Reading a designed binder against a PRISE-like Rossmann-fold protein

What is the target? It is a PRISE-like Rossmann-fold domain-containing protein from Alphaproteobacteria, and the sequence used here may be one domain of it: MKKTALVVGATGVSGRALIDHLDKQPDWSVIGVSRKPPYFPTKARFVSADLMDPRSCEENLGGLSEVTHVFYTAYLDNKVIAETRAPNARMFENFLPVIEKAAPNLQHVCLLQGTKYYGQYLGPFKTPAKESDPRISVPHFYYDQQDLVMKSSEGKGWSWSAARPHVICGFALGNPLNLITTIATYATLLKEMGEPFTFPGKPGAFTSIYQATDAALLARAMVWMSTTPDCANEAFNITNGDFFRYQNLWPVFARHFGLEPGGVETVDMPSRMAGKEKLWDEIVAKHGLQKHPLSQLVNWNFANYAFSNDWDVMSDTTKCRKFGFLEFIDSEEMFLDQFRYLQSEKIVP

What does its site look like? It is a broad, mixed surface built mostly from loops and helix residues. Greasy and aromatic target residues (Tyr75, Leu177, Phe302, Tyr305) lie among polar and charged ones (Lys116, His140, Asn175, Asp268, Asn301).

What is being changed? An 86-residue minibinder, which starts as the first reference: GSIWFFANLDVFSEEEIRELEYLAKKFKRNGGDLSLFFGSSDDDSDFGSFVSLEVNPDSLSEEDLREIEALLRRFKRKHGPQVSFF

Co-folded model of the target and the binder:
């Protein structure tokens, strides 16, 4: 039987990577759910729904009877954050019953989680994190979503899974809260200013162990777990499989962009980069780049936050390998490849 | 310079978010030069949702400045490493 994927959060980094992967697969049809239209070429049919509104879910998703696999990557936007603390749990609560009722051939629901499952966001935690580690005692919507999907799937003809990445790296146009474009635009601006490539975050963020997940690898893993029977009702850590420290990568990034490497200089990035929009426009003209305003590529508030994690973050990826997902990526190569992608697309020089 | 604060939004209760919003609105009504930003990445992997507040302290009365600093220090004490305040 032909498979139909419902990708919820379809215009995000993960959602785009899923659609890009699935569009290449002849036995898949793809439906994307997003409030925004696609910014990339795709065969996927797009549906708009407000997941915070149960009526919108019923009206716009209640007819999707062909869905066999759900990839739930949706996350709250700024409007939703300003209104409630836990909108992500509510969105999934509105969504899941509608699709379960609408899709008699539903086979699988795959959740996107992350290292917040293990308390990564609260400070130092047990590393390497294992899928067998107990939940922390602090409530989180990952637990609410997982509990709901587990309960809803009991005694039914469909199963669930969860992917637990860290730092998903990819490109999504118009999303300035992106590590890759943040580093690349920062390096580009510093080069034009004739300044060394200093690390702008906390000293501990420079030296701690970190990890990343290529969005394309994550997409392949999510499809793998959704179609592999042994993965039914399992959660998996999905990362590139290696570890790095910014102290070792920062000189590599400097060399790539043609800068002198610098040490740590902890600064308020919005203040440091204030008024650089004109300089960016000059760089665009000088190098014949695509005409994207700086604000579409980077938000300097995000840069402050992205380089503030000053404790080790490590996931054990043994489980997915034992279950048959053997892919891994060298994170240094991933960063450089993604910088080269931005350069080849004339997003940065 | 500026006073700046940023934190993972997941550590805050709804009441704490409302308190921060209330103070930001109050200070803007008082003519304060401040920026409160709630950011959300497309995926909740590492970055998810965060809050960032920047304040020009010269734009606030001494009393308003003390009020916002007291709030931010309380958040730092309560939430620890998830809160950065400078």
């Amino acid at each position: 039987m032909k498979k139909t994927a419902l990708v919820v959060g379809a215009t995000g980094v993960s959602g785009r990577a899923l659609i890009d992967h699935l569009d290449k697969q002849p036995d898949w049809s793809v439906i994307g759910v997003s409030r925004k239209p696609p910014y990339f070429p795709t065969k996927a049919r797009f549906v708009s729904a407000d997941l915070m509104d149960p009526r919108s879910c019923e009206e716009n998703l209640g007819g999707l009877s062909e869905v066999t696999h759900v990839f739930y990557t949706a996350y709250l936007d700024n409007k939703v954050i300003a209104e409630t603390r836990a909108p992500n749990a509510r969105m999934f609560e509105n969504f899941l019953p509608v699709i379960e009722k609408a899709a008699p051939n539903l086979q699988h629901v795959c959740l996107l989680q992350g290292t917040k499952y293990y308390g990564q966001y609260l400070g130092p935690f047990k590393t390497p994190a294992k899928e067998s580690d107990p939940r922390i005692s602090v409530p989180h919507f990952y637990y609410d979503q997982q509990d709901l999907v587990m309960k809803s799937s009991e005694g039914k003809g469909w199963s669930w899974s969860a992917a637990r990445p860290h730092v998903i790296c990819g490109f999504a146009l118009g999303n300035p809260l992106n590590l890759i474009t943040t580093i690349a635009t920062y390096a580009t601006l510093l080069k034009e200013m004739g300044e060394p490539f200093t690390f702008p975050g906390k000293p501990g963020a420079f030296t701690s162990i970190y990890q990343a997940t290529d969005a394309a690898l994550l997409a392949r893993a999510m499809v793998w777990m959704s179609t592999t029977p042994d993965c039914a009702n399992e959660a998996f850590n999905i990362t590139n499989g290696d570890f790095f420290r910014y102290q070792n990568l920062w000189p590599v990034f400097a060399r790539h962009f043609g800068l002198e490497p610098g040490g740590v200089e902890t600064v308020d990035m919005p203040s440091r980069m204030a008024g650089k929009e004109k300089l960016w426009d000059e760089i665009v003209a000088k190098h014949g780049l695509q005409k994207h305003p700086l604000s579409q590529l980077v938000n300097w508030n995000f840069a402050n936050y992205a380089f503030s994690n000053d404790w080790d973050v490590m996931s054990d990826t043994t489980k997915c390998r034992k279950f048959g997902f053997l892919e891994f990526i060298d994170s240094e190569e991933m960063f450089l490849d993604q910088f080269r992608y931005l350069q080849s697309e004339k997003i940065v020089p | 310079g500026s006073i700046w604060f940023f934190a993972n939004l997941d550590v805050f209760s709804e009441e704490e978010i409302r308190e921060l919003e209330y103070l930001a609105k109050k200070f803007k009504r008082n003519g304060g030069d401040l920026s409160l930003f709630f950011g959300s990445s497309d995926d909740d992997s590492d970055f998810g949702s965060f809050v960032s507040l920047e304040v020009n302290p010269d734009s606030l009365s001494e009393e308003d400045l003390r009020e916002i600093e007291a709030l931010l220090r309380r958040f730092k004490r309560k939430h620890g490493p998830q809160v950065s305040f400078f």

How far can the results be trusted? Every structure and every verdict on binding here comes from computation, and nothing was measured, so whether any of these designs really binds is unknown. Each step edits the reference, which is replaced only when a step is predicted to do better.

What happens with A7V/D42V, one edit in the first strand and one in a loop? Predicted affinity decreases greatly, and the reference stays. In the reference, Ala7 makes only slight contact with the target's Tyr305, while Asp42 sits against Gly12 and Asn175 and hydrogen-bonds to Asn175. The variant has no reliably modelled pose, so its contacts can't be read. Valine can't replace Asp42's hydrogen bond, which may contribute, but the two edits aren't separated.

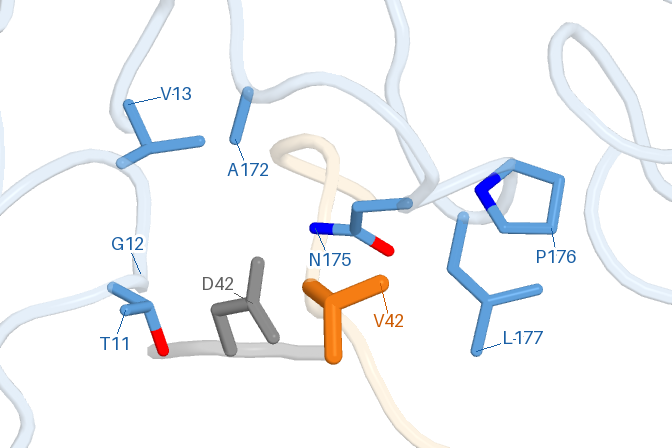
D42V, with the variant laid onto the earlier design's pose, near target residues Gly12, Asn175 and Leu177; the old side chain is gray, the new one orange and the target's residues blue. The close-ups each come from a single predicted structure, whose polar contacts are dashed; some don't hold up in repeat predictions, and the text doesn't count them.

What about S2Y/Q82F, which puts an aromatic ring into each of two loops? The pair is far inferior by the score and isn't kept. Ser2 only grazes the target's Ser271, but Gln82 lies on Tyr121 and Leu122 and its side chain hydrogen-bonds to the backbone of Tyr121. Phenylalanine can't make that bond, a possible part of the loss. The model doesn't settle on a pose, so neither edit can be blamed alone.

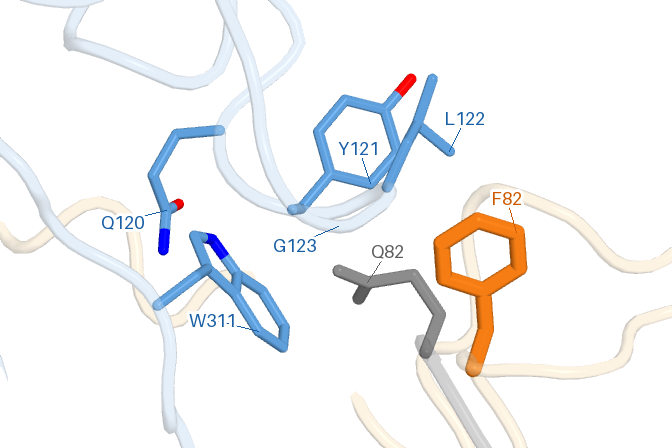
Q82F beside target residues Tyr121, Leu122 and Trp311.

Does F37Y/D43E, two conservative-looking edits, change much? Yes: it is predicted to weaken binding severely, and the reference is unchanged. Phe37, in the second strand, covers the target's Asn299 and Asn301. Asp43, in a loop, hydrogen-bonds to the side chain and backbone of Ser14 and also touches Leu112 and Ile168. Glutamate keeps the charge but is longer, so it may fit this close spot poorly. With no dependable pose and two edits, that remains a guess.

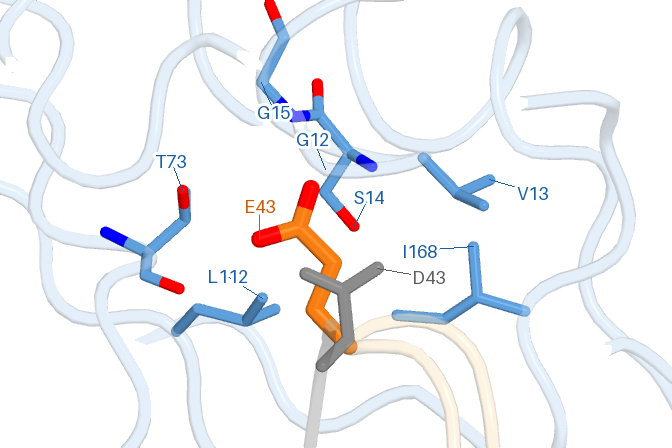
D43E, with the variant laid onto the earlier design's pose, near target residues Ser14, Leu112 and Ile168.

What does S45P do, in the loop that follows those aspartates? The predicted effect is positive, and Pro45 joins the reference. Ser45 touches only the target's Ile168; Pro45 instead lies against Tyr75, Leu112 and Tyr142, and its backbone hydrogen-bonds to Lys116. Nearby, Asp46 trades His166 for Gly114 and Thr115, and Ser49 loses a backbone hydrogen bond to Tyr75. The likely gain is proline's greater nonpolar surface beside these mostly greasy neighbors.

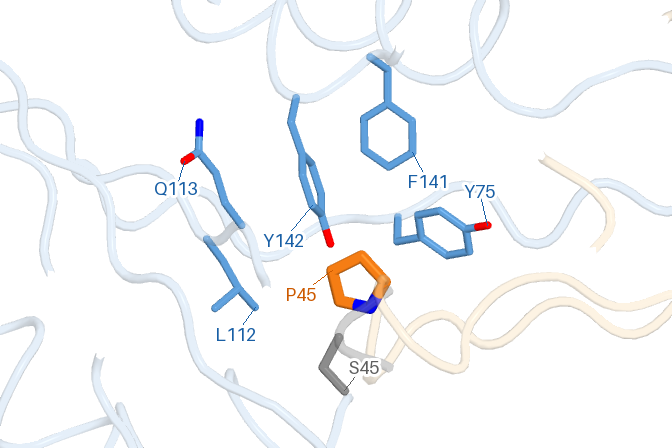
S45P, with the old binder laid onto the new pose, near target residues Tyr75, Leu112 and Tyr142.

And S40D/S41V, next to each other at the end of the second strand? This pair is superior by the score, and both edits are carried forward. Ser40 has only light contact with the target; Asp40 hydrogen-bonds to the backbone of Asn78, though it also sits near the like charge of Asp77. Ser41 gives up a hydrogen bond to Asn175, while Val41 keeps Leu177 and adds Phe302. A greasy side chain plausibly suits those two neighbors, but the step can't say which edit helps.

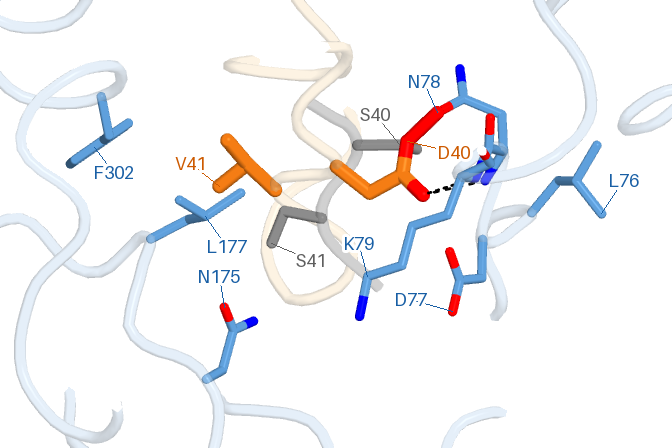
S40D and S41V near target residues Asp77, Asn78, Leu177 and Phe302.

Does shortening an acid matter in E14D, on the first helix? Hardly: predicted affinity stays about the same, and Glu14 is retained. Both side chains touch the target's Glu83, and both place a negative charge near its negative charge. The edit leaves that unfavorable pairing as it was, which fits the flat result.

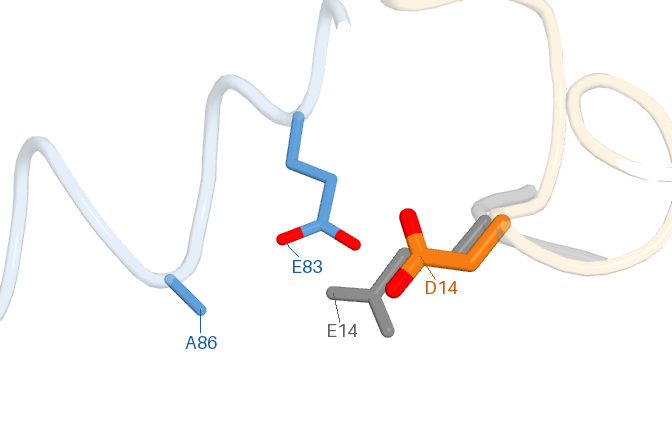
E14D near target residues Glu83 and Ala86.

What of S2T/N8P, one edit near the start of the chain and one in the first strand? The pair is predicted to improve binding, and both edits enter the reference. Thr2 still makes only light contact, now with the target's Asp268 as well as Ser271. Asn8 loses its hydrogen bond to Tyr305, yet Pro8 still rests on that residue. Elsewhere, Phe38 gains Ile81 and Asp10 loses a hydrogen bond to Thr84. These contacts don't clearly explain the gain, and the edits aren't tested apart.

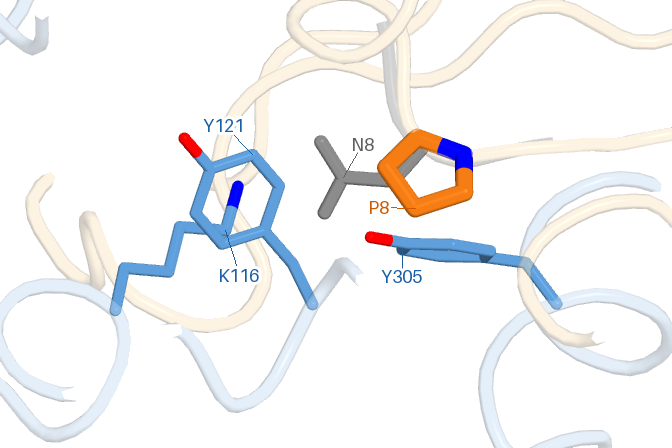
N8P near target residues Lys116, Tyr121 and Tyr305.

Can a flexible side chain stand in for a ring, as in F47M? In this loop it apparently can, since the step is predicted to neither strengthen nor weaken binding noticeably; Phe47 stays. Both residues cover the target's Phe302, Tyr305 and Ala306 and make a backbone hydrogen bond to Tyr305. Methionine loses contact with Val167 and the backbone bond to Lys116. Both side chains are large and nonpolar, which may be why the swap is tolerated.

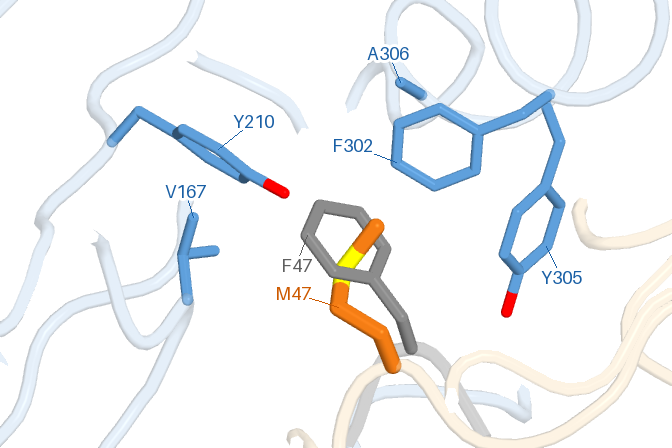
F47M near target residues Val167, Phe302, Tyr305 and Ala306.

What follows from W4Q/D43M, in the first strand and the aspartate loop? Binding is predicted to be badly impaired, so neither edit is kept. Trp4 spreads over the target's Thr266, Val267, Asp268 and Asn304. Asp43 now touches Gly12 and Val13, with its side chain hydrogen-bonded to the backbone of Val13. One edit removes a broad aromatic surface, the other a charged hydrogen-bonding group. Either loss could matter, but no trustworthy pose is available to divide the blame.

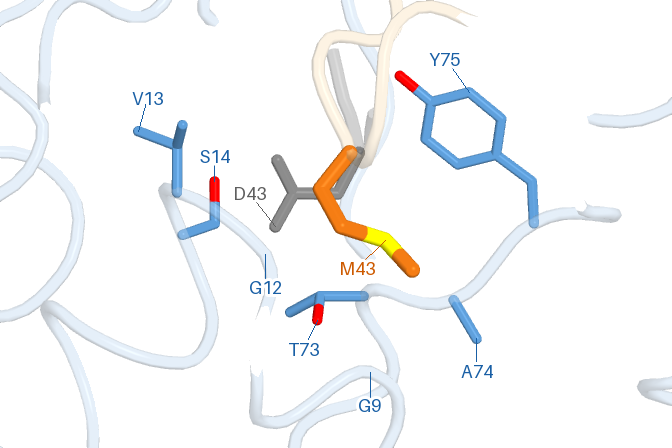
D43M near target residues Gly12, Val13 and Ser14.

How does F6V/E54T fare, on the first and third strands? It is superior by the score, and both edits are adopted. Val6 keeps the target's Asn304 and Tyr305 but loses Ser308. Glu54 sits near the like charge of Asp268, whereas Thr54 hydrogen-bonds to that residue. Removing the repulsion is a reasonable explanation, though the share owed to Val6 is unknown.

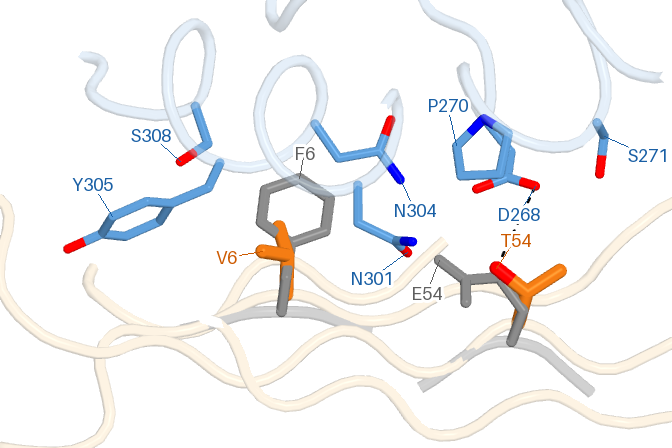
F6V and E54T near target residues Asp268, Asn304, Tyr305 and Ser308.

Is D10E/Q82R, one longer acid and one new positive charge, any different from the reference? Not appreciably: predicted affinity holds level, and the reference stands. Glu10 keeps the salt bridge to the target's Lys116, the hydrogen bond to His140 and the contact with Tyr121. Arg82 keeps Leu122, adds Tyr121 and hydrogen-bonds to the backbone of Leu122. The extra contacts bring no visible benefit.

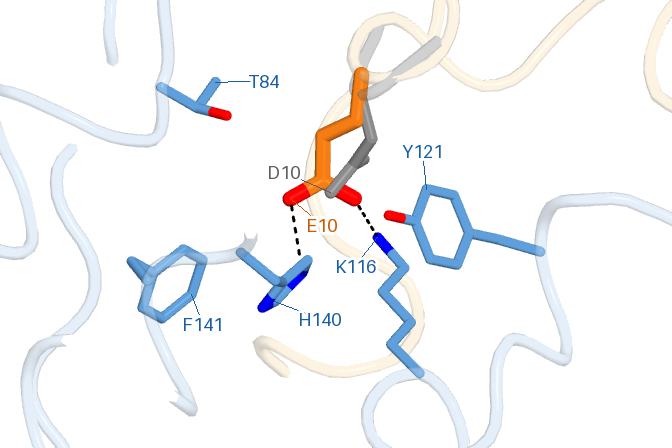
D10E near target residues Lys116, Tyr121 and His140.

What if the neighboring loop acid is neutralized, in D46Q/Q82V? The predicted effect is negative, plainly so, and the reference is kept. Asp46 is richly bonded to the target's Thr115, Lys116 and Tyr142. Gln46 keeps the bonds to Thr115 and the Lys116 backbone, but loses those to Tyr142. Val82 holds Leu122 and gains Trp311. Losing a negative charge beside Lys116 may hurt, although the paired edit leaves this unproven.

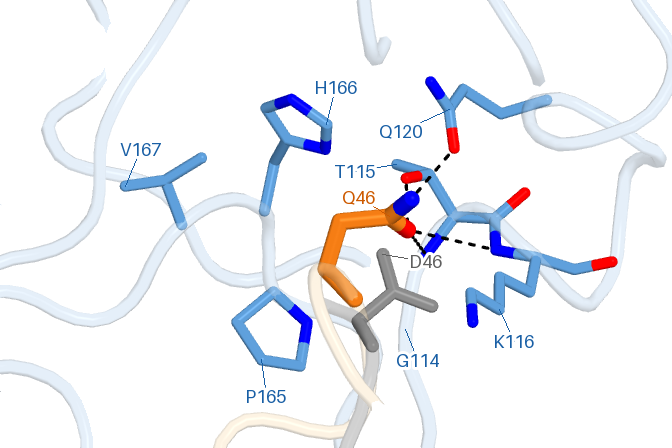
D46Q near target residues Thr115, Lys116, Gln120 and His166.

What does F50S, a single edit in the third strand, reveal? It is predicted to weaken binding drastically, and Phe50 remains. Phe50 covers the target's Asn301, Phe302 and Tyr305. Serine is small and polar, so it can't fill that space, and the model finds no dependable pose. Here the loss belongs to one edit.

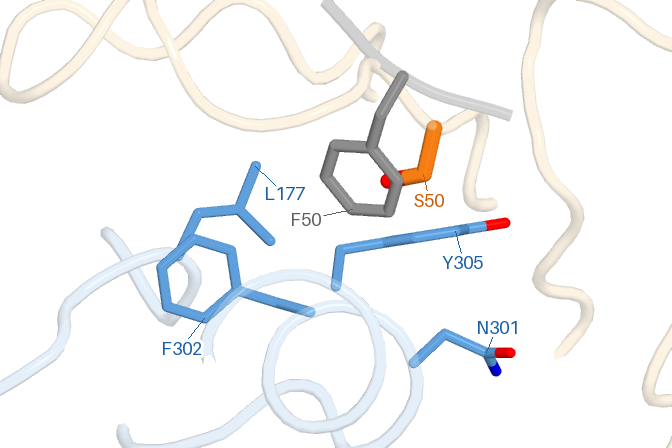
F50S near target residues Leu177, Asn301, Phe302 and Tyr305.

Does Q82R matter by itself? Scarcely, as the score rates it level with the reference, and Gln82 stays. Arg82 holds the target's Leu122 and adds Tyr121. This loop position seems to accept either polar side chain.

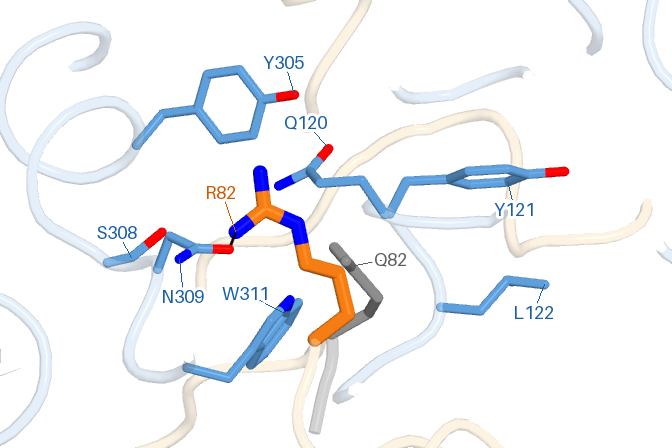
Q82R near target residues Tyr121, Leu122 and Trp311.

And A7W/F37S, which enlarges one strand residue and shrinks another? It is far inferior by the score and is dropped. Trp7, despite its size, still only brushes the target's Tyr305. Ser37 hydrogen-bonds to Asn301 but no longer covers Asn299 and Asn301. Lost aromatic surface is a plausible cause, yet other contacts shift too and the edits come together.

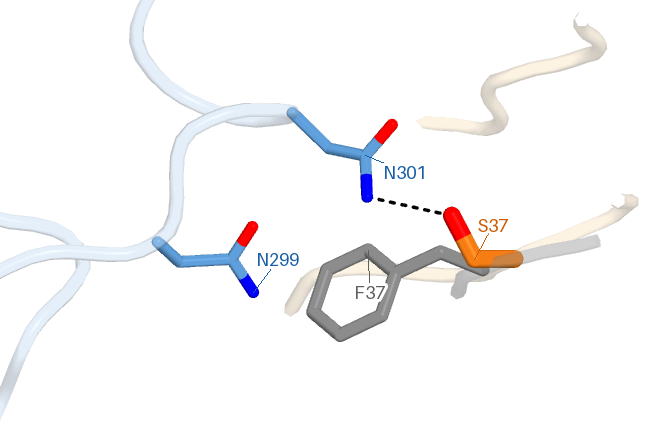
F37S near target residues Asn299 and Asn301.

Finally, what does D10E do alone? Predicted affinity neither increases nor decreases noticeably, and Asp10 remains. Glutamate repeats every contact: the target's Lys116, Tyr121 and His140. The shared negative charge probably matters more than its length.

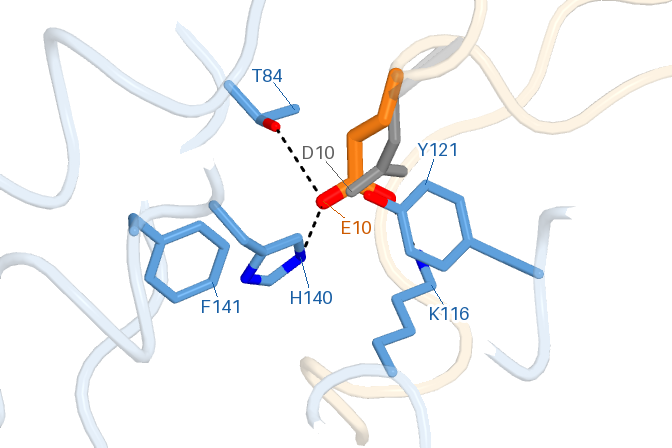
D10E near target residues Lys116, Tyr121 and His140.

Which design is the overall best? It is the reference as it stands after F6V/E54T, which also carries S45P, S40D/S41V and S2T/N8P, and its predicted binding is far superior to the start's: GTIWFVAPLDVFSEEEIRELEYLAKKFKRNGGDLSLFFGDVDDDPDFGSFVSLTVNPDSLSEEDLREIEALLRRFKRKHGPQVSFF

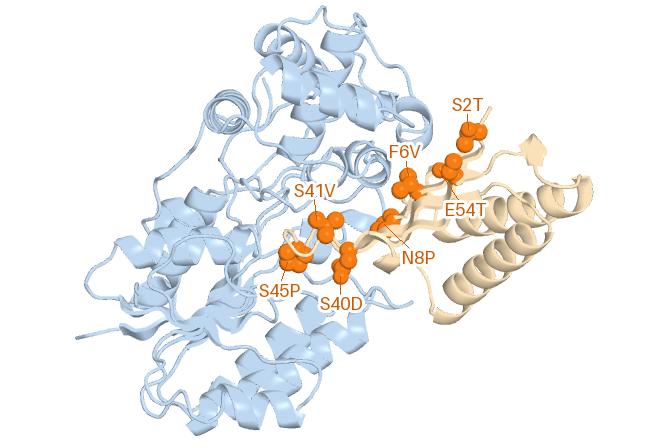
The whole final complex, with the target in pale blue, the binder in pale orange and the side chains that differ from the start as orange spheres.

What, then, does this target want from a binder? The predictions favor broad nonpolar cover over the target's Asn301, Phe302 and Tyr305. Phe50 is the clearest case, since serine alone there is ruinous; position 47 needs a large nonpolar side chain, either phenylalanine or methionine. Trp4 and Phe37 look valuable too, but every test of them came with a second edit.

Where does charge belong? An acid at position 10 suits Lys116, and aspartate or glutamate serves equally. Aspartate looks best at 43 and 46, where the replacements tried all lose, though always in pairs. Near Asp268, threonine at 54 appears a better choice than glutamate, which brings like charges together.

What else is worth keeping or avoiding? Proline at 45 is favored on its own evidence, while valine at 41 and proline at 8 are supported only as parts of winning pairs. Position 82 takes glutamine or arginine, and position 14 either acid. The main things to avoid are trading the central aromatic at 50 for a small polar residue and assuming that an added contact means better binding.